The target is a LuxR family transcriptional regulator from Bacteroidota: MIKVHIADDHKMLVEGLRLAINESEVAEVSDVSFSLNECRKMLTQALPDVLLLDISMPDGNGIEFCSEIHESYPGVKILILTSHDEYTMVNRAMSAGASGYILKNALSEEVIKGIETVLSGEIFLSHQIDLLVKKCTGDTVWLTVREQELLCHIVNGLTNQEIAEQMYLSVETIKTYRKNLIQKLGARNSMDLVRIAIQDKWI

The starting binder is a nanobody (VHH): QLQLVESGGGLVQAGGSLRLSCTASGSTNYMGWFRQGPGKEREFVAYITVSDGKTYYADSVKGRFTISRDNAKNTLYLQMNSLKSEDTAVYYCAASASPDDLDDDVWGKGTRVTVSS

The predicted pose of the binder on its target:
């Protein structure tokens, strides 16, 4: 029986998910947490097979938490369950080590399918998110860890020289990476790249 | 090198108005406003393309804020109307001088806006 930990602060949603998961005959809810701090503490005591994680938690950044858990407990599959339907949130979550991304308005059957899929080692995107990713990117575009790092430095106002020092690259390489980011994200110019990065939540 | 100096910040009551200015020491191709509220990450407000005057706004400020530029003075403005407490932030001017956008973006030191309820 697959063990599932639900980390979400919406009590009614959690109870509905618990019922659906436990009735599936595929998985059971082993733990529930209503904050990232509570979730972190419980994970030191018992590890689930799948963590259903809401990234909009009251006490922190769920994407950063996803990265923390992925690094600390690589055997735990992380499945994001959230109301955020922006492509950039999907990319950030997947880059942080999530194995799947599901909207809270998804059917319970999709949640069950997502649990099975991530344990098989595959990526799961709920139907609406899958359509969003395909429509927005054509083939699907993910920022690499290095591309994400560069974008963060740009938004934080580091000069090309400072970025080159941080990333152990030449200034000319940073300029090339910046040009490639502008093209990849469809930005009109460097100011528009910063706008896209911030407004569309790429960072 | 290119320098940006913001001014016009201050204390204002909710529903009030304020006009921010940002003077550039040289030519720019793009100029914009960003802001950072207490305990929050930096947020886009608006930008303008100098060559054709096209403007872009964050949804949270559309209809309330107007970005404009005086080309003769190399000065960017942000007219902020119908201010809300959530508009409280340090407002930063940003600019790019490079037509190919491979050079650094330049940022001002910021001007503080406080909207009291």
């Amino acid at each position: 029986m697959i063990k599932v930990h639900i980390a979400d602060d919406h009590k009614m949603l959690v109870e509905g998910l618990r019922l659906a998961i436990n009735e599936s005959e595929v998985a059971e809810v082993s733990d529930v947490s209503f904050s990232l701090n509570e979730c972190r503490k419980m994970l030191t005591q018992a590890l689930p097979d799948v963590l259903l994680l809401d990234i909009s938690m009251p006490d922190g950044n769920g994407i950063e938490f996803c990265s923390e858990i992925h690094e600390s407990y690589p055997g735990v599959k992380i499945l994001i369950l959230t109301s955020h339907d922006e492509y950039t949130m999907v990319n950030r979550a997947m880059s942080a080590g999530a194995s799947g991304y599901i909207l809270k308005n998804a059917l319970s059957e999709e949640v069950i399918k997502g649990i099975e899929t991530v344990l098989s080692g595959e990526i799961f995107l709920s139907h609406q998110i899958d359509l969003l990713v395909k429509k927005c990117t054509g083939d699907t575009v993910w920022l690499t860890v290095r591309e994400q790092e560069l974008l963060c430095h740009i938004v934080n106002g580091l000069t090309n020289q400072e970025i080159a020092e941080q990333m152990y690259l030449s200034v000319e390489t940073i300029k090339t990476y910046r040009k490639n980011l502008i093209q990849k994200l469809g930005a009109r110019n460097s100011m528009d790249l910063v706008r896209i990065a911030i407004q569309d939540k790429w960072i | 090198q290119l320098q940006l100096v913001e001014s016009g910040g201050g204390l204002v009551q909710a529903g009030g108005s304020l006009r921010l200015s940002c003077t550039a020491s040289g030519s720019t191709n793009y100029m914009g406003w960003f802001r950072q509220g207490p305990g929050k990450e930096r947020e886009f407000v608006a930008y303008i393309t100098v060559s054709d005057g096209k403007t872009y706004y964050a949804d949270s400020v559309k209809g309330r804020f107007t970005i404009s530029r005086d080309n003769a003075k190399n000065t960017l403005y942000l007219q902020m109307n119908s201010l809300k407490s959530e508009d409280t932030a340090v407002y930063y001017c940003a600019a790019s001088a490079s037509p190919d956008d491979l050079d650094d973006d330049v940022w001002g030191k910021g001007t503080r806006v406080t909207v009291s309820s």

The site spans target helices and loops, combining nonpolar side chains (V155, M191, V194, I198) with polar and charged ones (N160, R178, R188, S190, D192, R195). Numbering runs sequentially along each chain, not by an antibody scheme. Nothing here is measured: the structures are predicted, and each effect is judged from the computed interface. Each design modifies the baseline, the best design so far, initially a nanobody with no reliably predicted placement on the target.

## Design 1: D103→Y

D103→Y, in the binder's CDR3 loop, leaves predicted stability about the same. Neither the acid nor the aromatic ring gives a dependable binding mode, and the baseline stays.

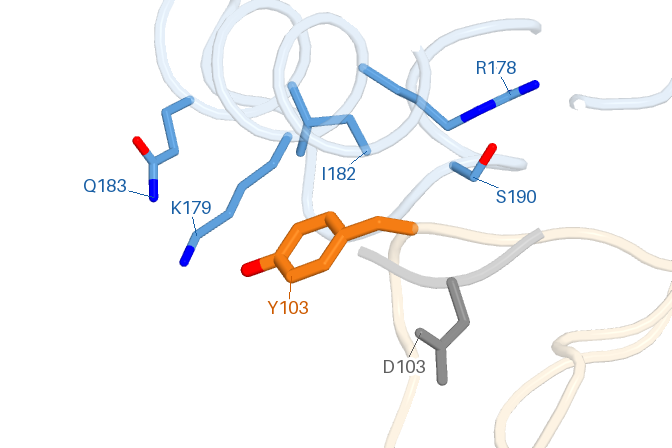
D103→Y near target R178, K179 and I182, with the old binder laid onto the new pose, the old side chain gray, the new orange and target residues blue. In every panel, a dashed line is a polar contact in that particular model; the discussion ignores those that don't recur across predictions.

## Design 2: G32→D, Y56→F, D105→G

Together, G32→D at the end of CDR1, Y56→F on the flank of CDR2 and D105→G in CDR3 are predicted to destabilize the complex. Placement is uncertain before and after, so contacts cannot explain the loss.

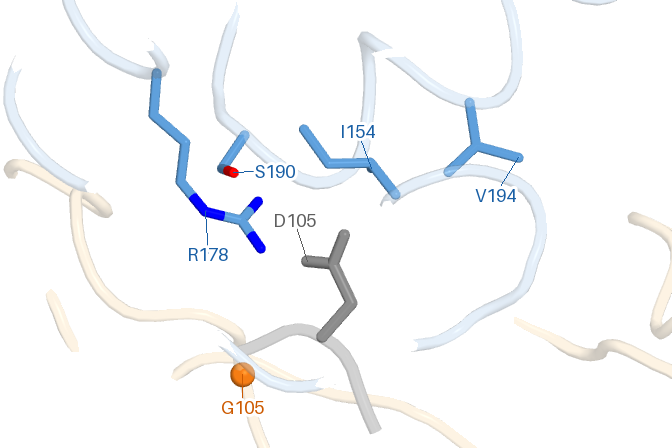
D105→G near target I154, R178, S190 and V194.

## Design 3: G32→A, Y47→F

Pairing G32→A with Y47→F, at the start of CDR2, has no clear effect on predicted stability. Contacts do emerge: A32 rests against target M191, and F47 against target R188 and D192. They bring no net gain, and neither change is kept.

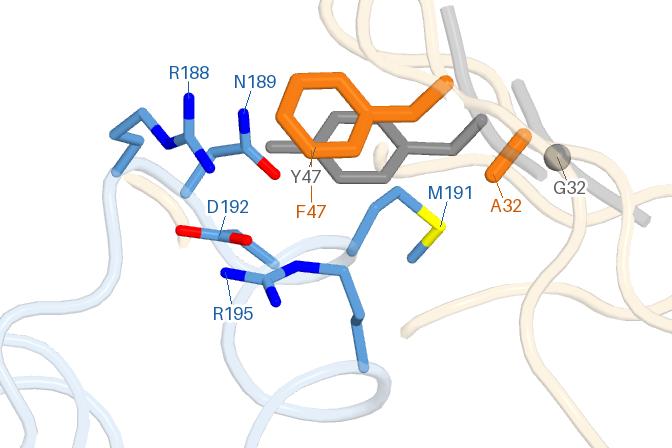
Y47→F and G32→A near target R188, M191 and D192.

## Design 4: A94→L, P99→Y

A94→L at the base of CDR3 and P99→Y within the loop are predicted to stabilize the complex. The previously unsettled binder now sets L94 against target M191 and V194, a natural match of nonpolar side chains. Y99 finds no consistent partner, which makes leucine the likelier contributor, though the two are not tested separately. Both enter the baseline.

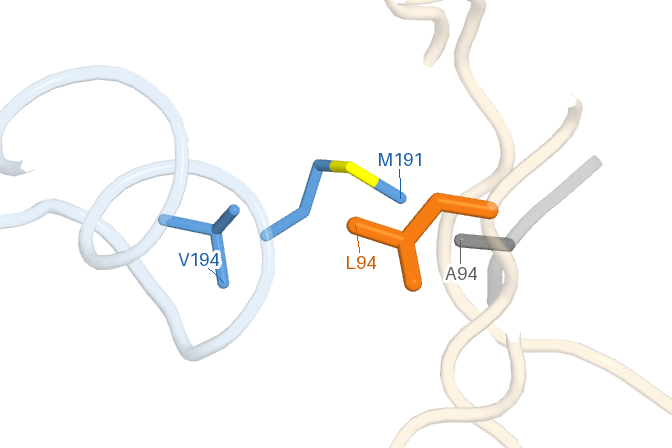
A94→L beside target M191 and V194.

## Design 5: L94→A, D100→S

Reverting L94→A while making D100→S in CDR3 is predicted to destabilize the complex. D100 has no lasting target contact, whereas L94 meets target M191 and V194. The variant's placement becomes uncertain, plausibly because this baseline depends on leucine's reach.

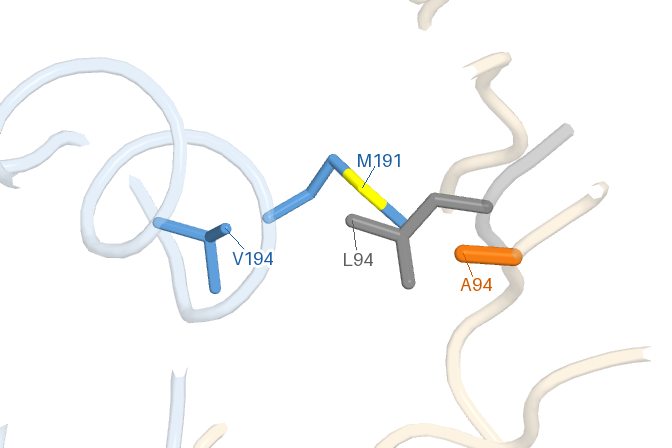
L94→A beside target M191 and V194.

## Design 6: G32→I, L94→F

Strong destabilization is predicted for G32→I with L94→F. In the baseline, G32 just grazes target M191, which L94 also contacts. Enlarging both may overcrowd the space around that methionine, although the variant has no trustworthy pose to confirm this.

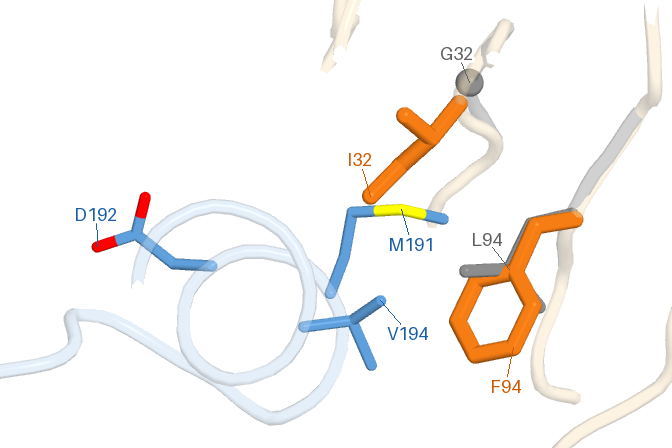
L94→F and G32→I, laid onto the baseline pose, near target M191, D192 and V194.

## Design 7: D52→G, L94→A

The combination of D52→G in CDR2 and L94→A is predicted to destabilize the complex. D52 has no regular target partner to lose, yet the defined binding mode disappears. As in design 5, suspicion falls on the missing leucine.

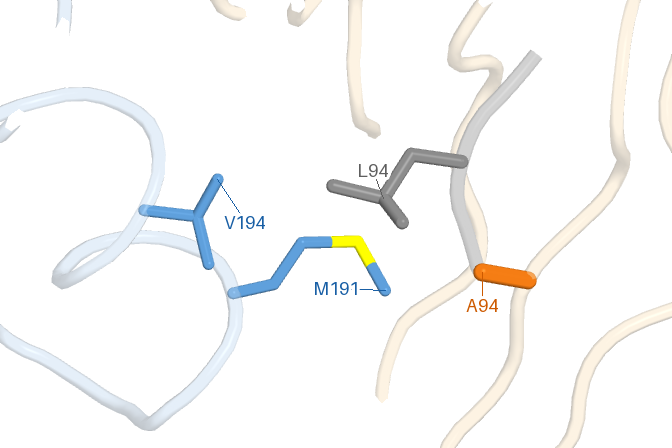
L94→A with target M191 and V194.

## Design 8: L94→A, D104→F

With L94→A and the CDR3 change D104→F, the complex is predicted to be much less stable. Besides shortening leucine, this replaces an aspartate that lies against target T159 and hydrogen-bonds to the backbone of target N160. A phenyl ring cannot make that bond, which may deepen the loss, but the new placement is unreliable. Design 4 remains the baseline.

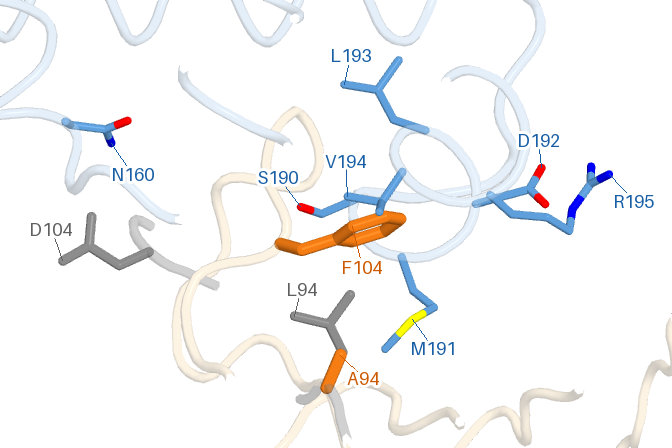
D104→F and L94→A, laid onto the baseline pose, near target N160, M191 and V194.

## Design 9: D105→I

On its own, D105→I is predicted to stabilize the complex greatly. Aspartate's salt bridge with target R178 gives way to isoleucine packing against target S190 and V194, while the binder's D103 gains a backbone hydrogen bond to R178. Elsewhere, binder F34 leaves target M191, Y47 leaves target R195, and L102 loses its backbone hydrogen bond to target N160.

Covering nonpolar surface appears to be worth more here than the ion pair, perhaps because R178 finds other partners in the loop. I105 joins the baseline.

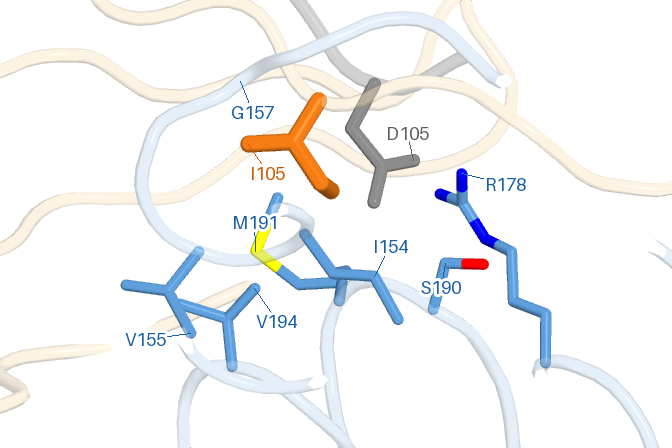
D105→I among target R178, S190, M191 and V194.

## Design 10: Y30→N, M31→F, Y47→E

Two CDR1 changes, Y30→N and M31→F, together with Y47→E, are predicted to destabilize the complex. N30 keeps target M191 but loses N189, and position 31 only brushes M191 either way. Y47 hydrogen-bonds to target R188 and D192; E47 makes a salt bridge with the arginine but puts negative charge beside the aspartate. Neutral tyrosine probably suits this mixed pair better.

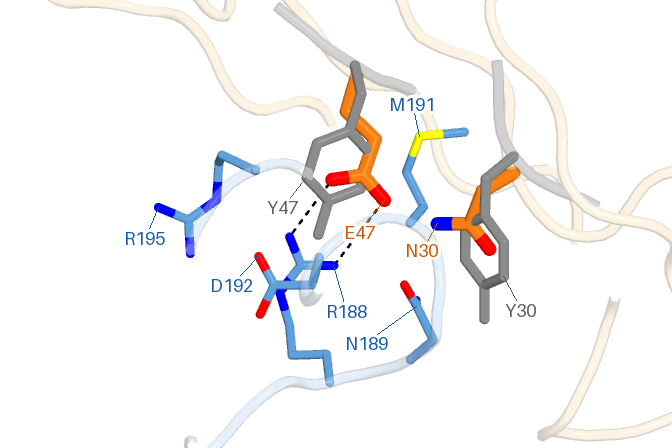
Y47→E and Y30→N near target R188, N189, M191 and D192.

## Design 11: Y47→L, Y56→K

Destabilization is also predicted for Y47→L with Y56→K. Leucine forfeits tyrosine's hydrogen bonds and only skims target M191 and R195. Where Y56 leans on target R188, K56 contacts R195 and brings positive charge close to both arginines. Binder W107 also loses target V194. Poorer packing and repulsion may both contribute.

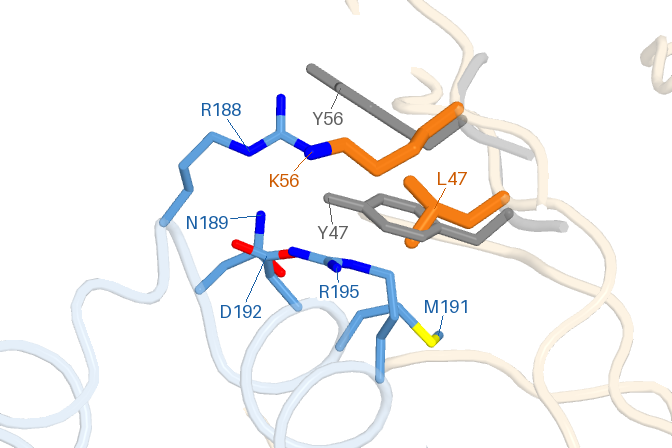
Y47→L and Y56→K near target R188, D192 and R195.

## Design 12: Y30→N, Y56→E, D104→N

Predicted stability is essentially unchanged by Y30→N, Y56→E and D104→N. N30 again loses target N189, and N104 stays against target T159 but gives up a salt bridge with R178. In return, E56 pairs with target R188 and binder Y47 regains target R195. Gains and losses may cancel, and design 9 remains the baseline.

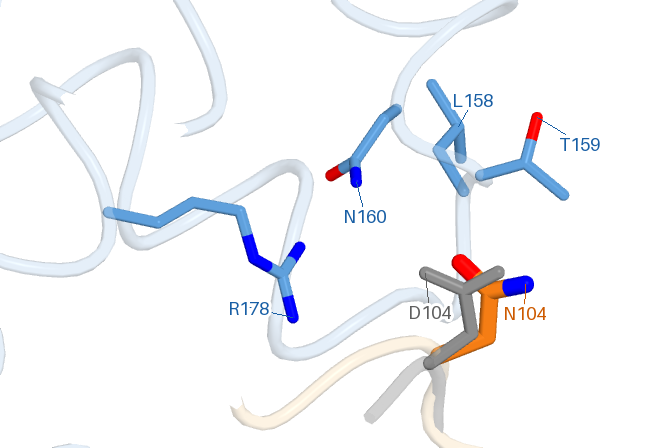
D104→N near target T159, N160 and R178.

## Design 13: S96→E, I105→V

S96→E and I105→V, both in CDR3, are predicted to destabilize the complex. Serine hardly reaches target M191, whereas glutamate hydrogen-bonds to the backbone and side chain of target S190. However, the shorter V105 keeps target V194 but not S190, Y47 loses its hydrogen bond to target D192, and L102 parts from target K175. The new bonds apparently fail to repay these losses.

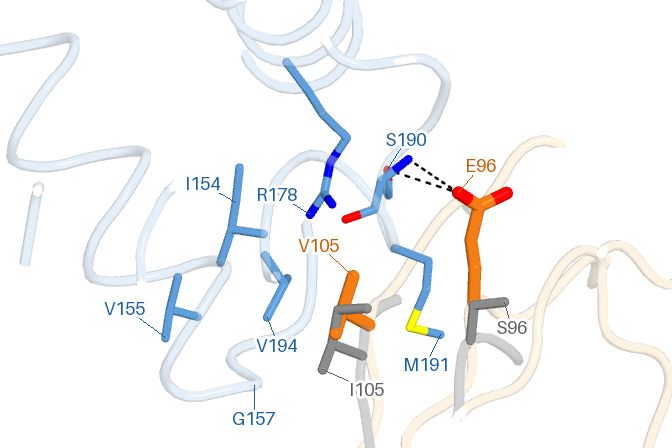
I105→V and S96→E near target S190, M191 and V194.

## Design 14: L94→A, A97→G, D104→R

Three CDR3 changes, L94→A, A97→G and D104→R, are predicted to stabilize the complex. Position 104 trades target T159 and the R178 salt bridge for packing on target G157 and a hydrogen bond to its backbone. A94 keeps target M191 but loses V194, and G97 lightly touches target S190, where A97 has no steady partner.

The surroundings adjust: binder F34 gains target M191, Y47 gains target R195, and S96 hydrogen-bonds to target S190, while L102 leaves target K175 and I105 leaves S190. Alanine at 94, present in three earlier losses, may be tolerated now because I105 covers the same nonpolar patch. No change can be credited alone, and all three are carried forward.

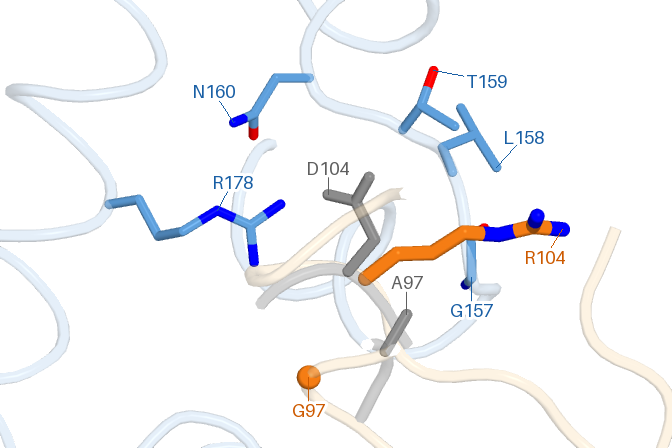
D104→R and A97→G near target G157, T159 and R178.

## Design 15: S96→G, R104→I, I105→D

S96→G, R104→I and I105→D are predicted to destabilize the complex severely. They remove the side chains that hydrogen-bond to target S190 and G157, and put a charge where isoleucine covers target V155, M191 and V194. No credible pose survives. Design 9 suggests that position 105 accounts for part of the loss, and the baseline stands.

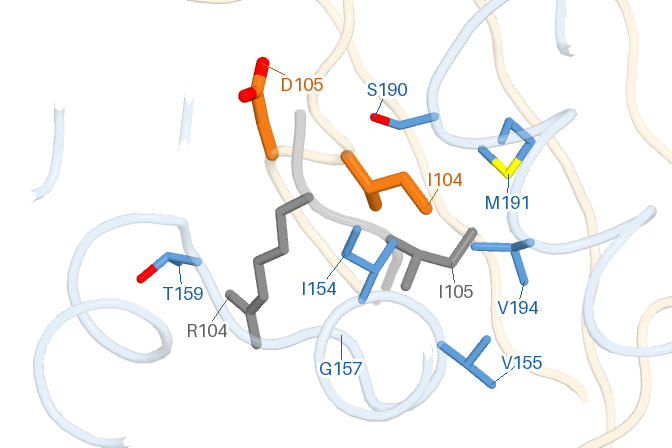
R104→I and I105→D near target V155, G157, M191 and V194.

## What the predictions favor

The best design overall is design 14: QLQLVESGGGLVQAGGSLRLSCTASGSTNYMGWFRQGPGKEREFVAYITVSDGKTYYADSVKGRFTISRDNAKNTLYLQMNSLKSEDTAVYYCAASGSYDDLDRIVWGKGTRVTVSS

It differs from the start by A97→G, P99→Y, D104→R and D105→I, and its complex is predicted to be far more stable, with a confidently modelled interface.

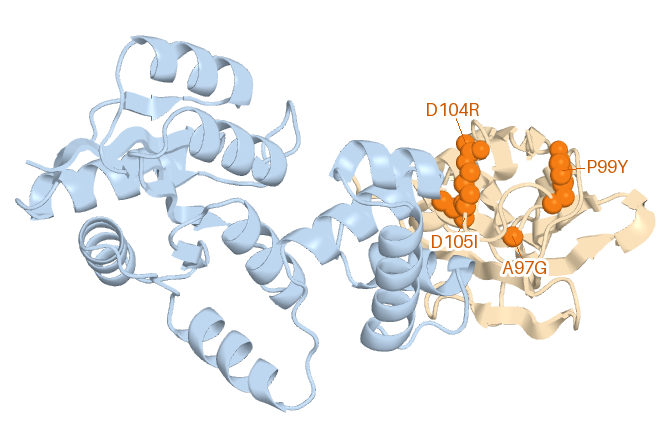
The final complex, with the target pale blue, the binder pale orange and side chains that differ from the start as orange spheres.

The predictions favor nonpolar cover over target V155, M191, V194 and I198. Isoleucine at binder position 105 is the only gain traced to a single change. Binder Y30, F34, A94 and W107 share this patch, and framework residues R42 and F44 extend the contact along target R195, I198 and Q199. Leucine at 94 appears useful while 105 is aspartate, but alanine serves in the final loop.

Around the patch, the models favor well-placed hydrogen bonds: binder Y47 to target D192, S96 to target S190, D103 to target N160 and R178, and R104 to the backbone of target G157. Facing target R188, tyrosine fits at 56, and glutamate appears tolerable.

The clearest thing to avoid is aspartate at 105. Combined changes also argue, less directly, against bulky residues at both 32 and 94, glutamate or leucine at 47, lysine at 56 and purely nonpolar side chains at 104. An added salt bridge or hydrogen bond does not ensure a predicted gain when neighboring contacts are lost.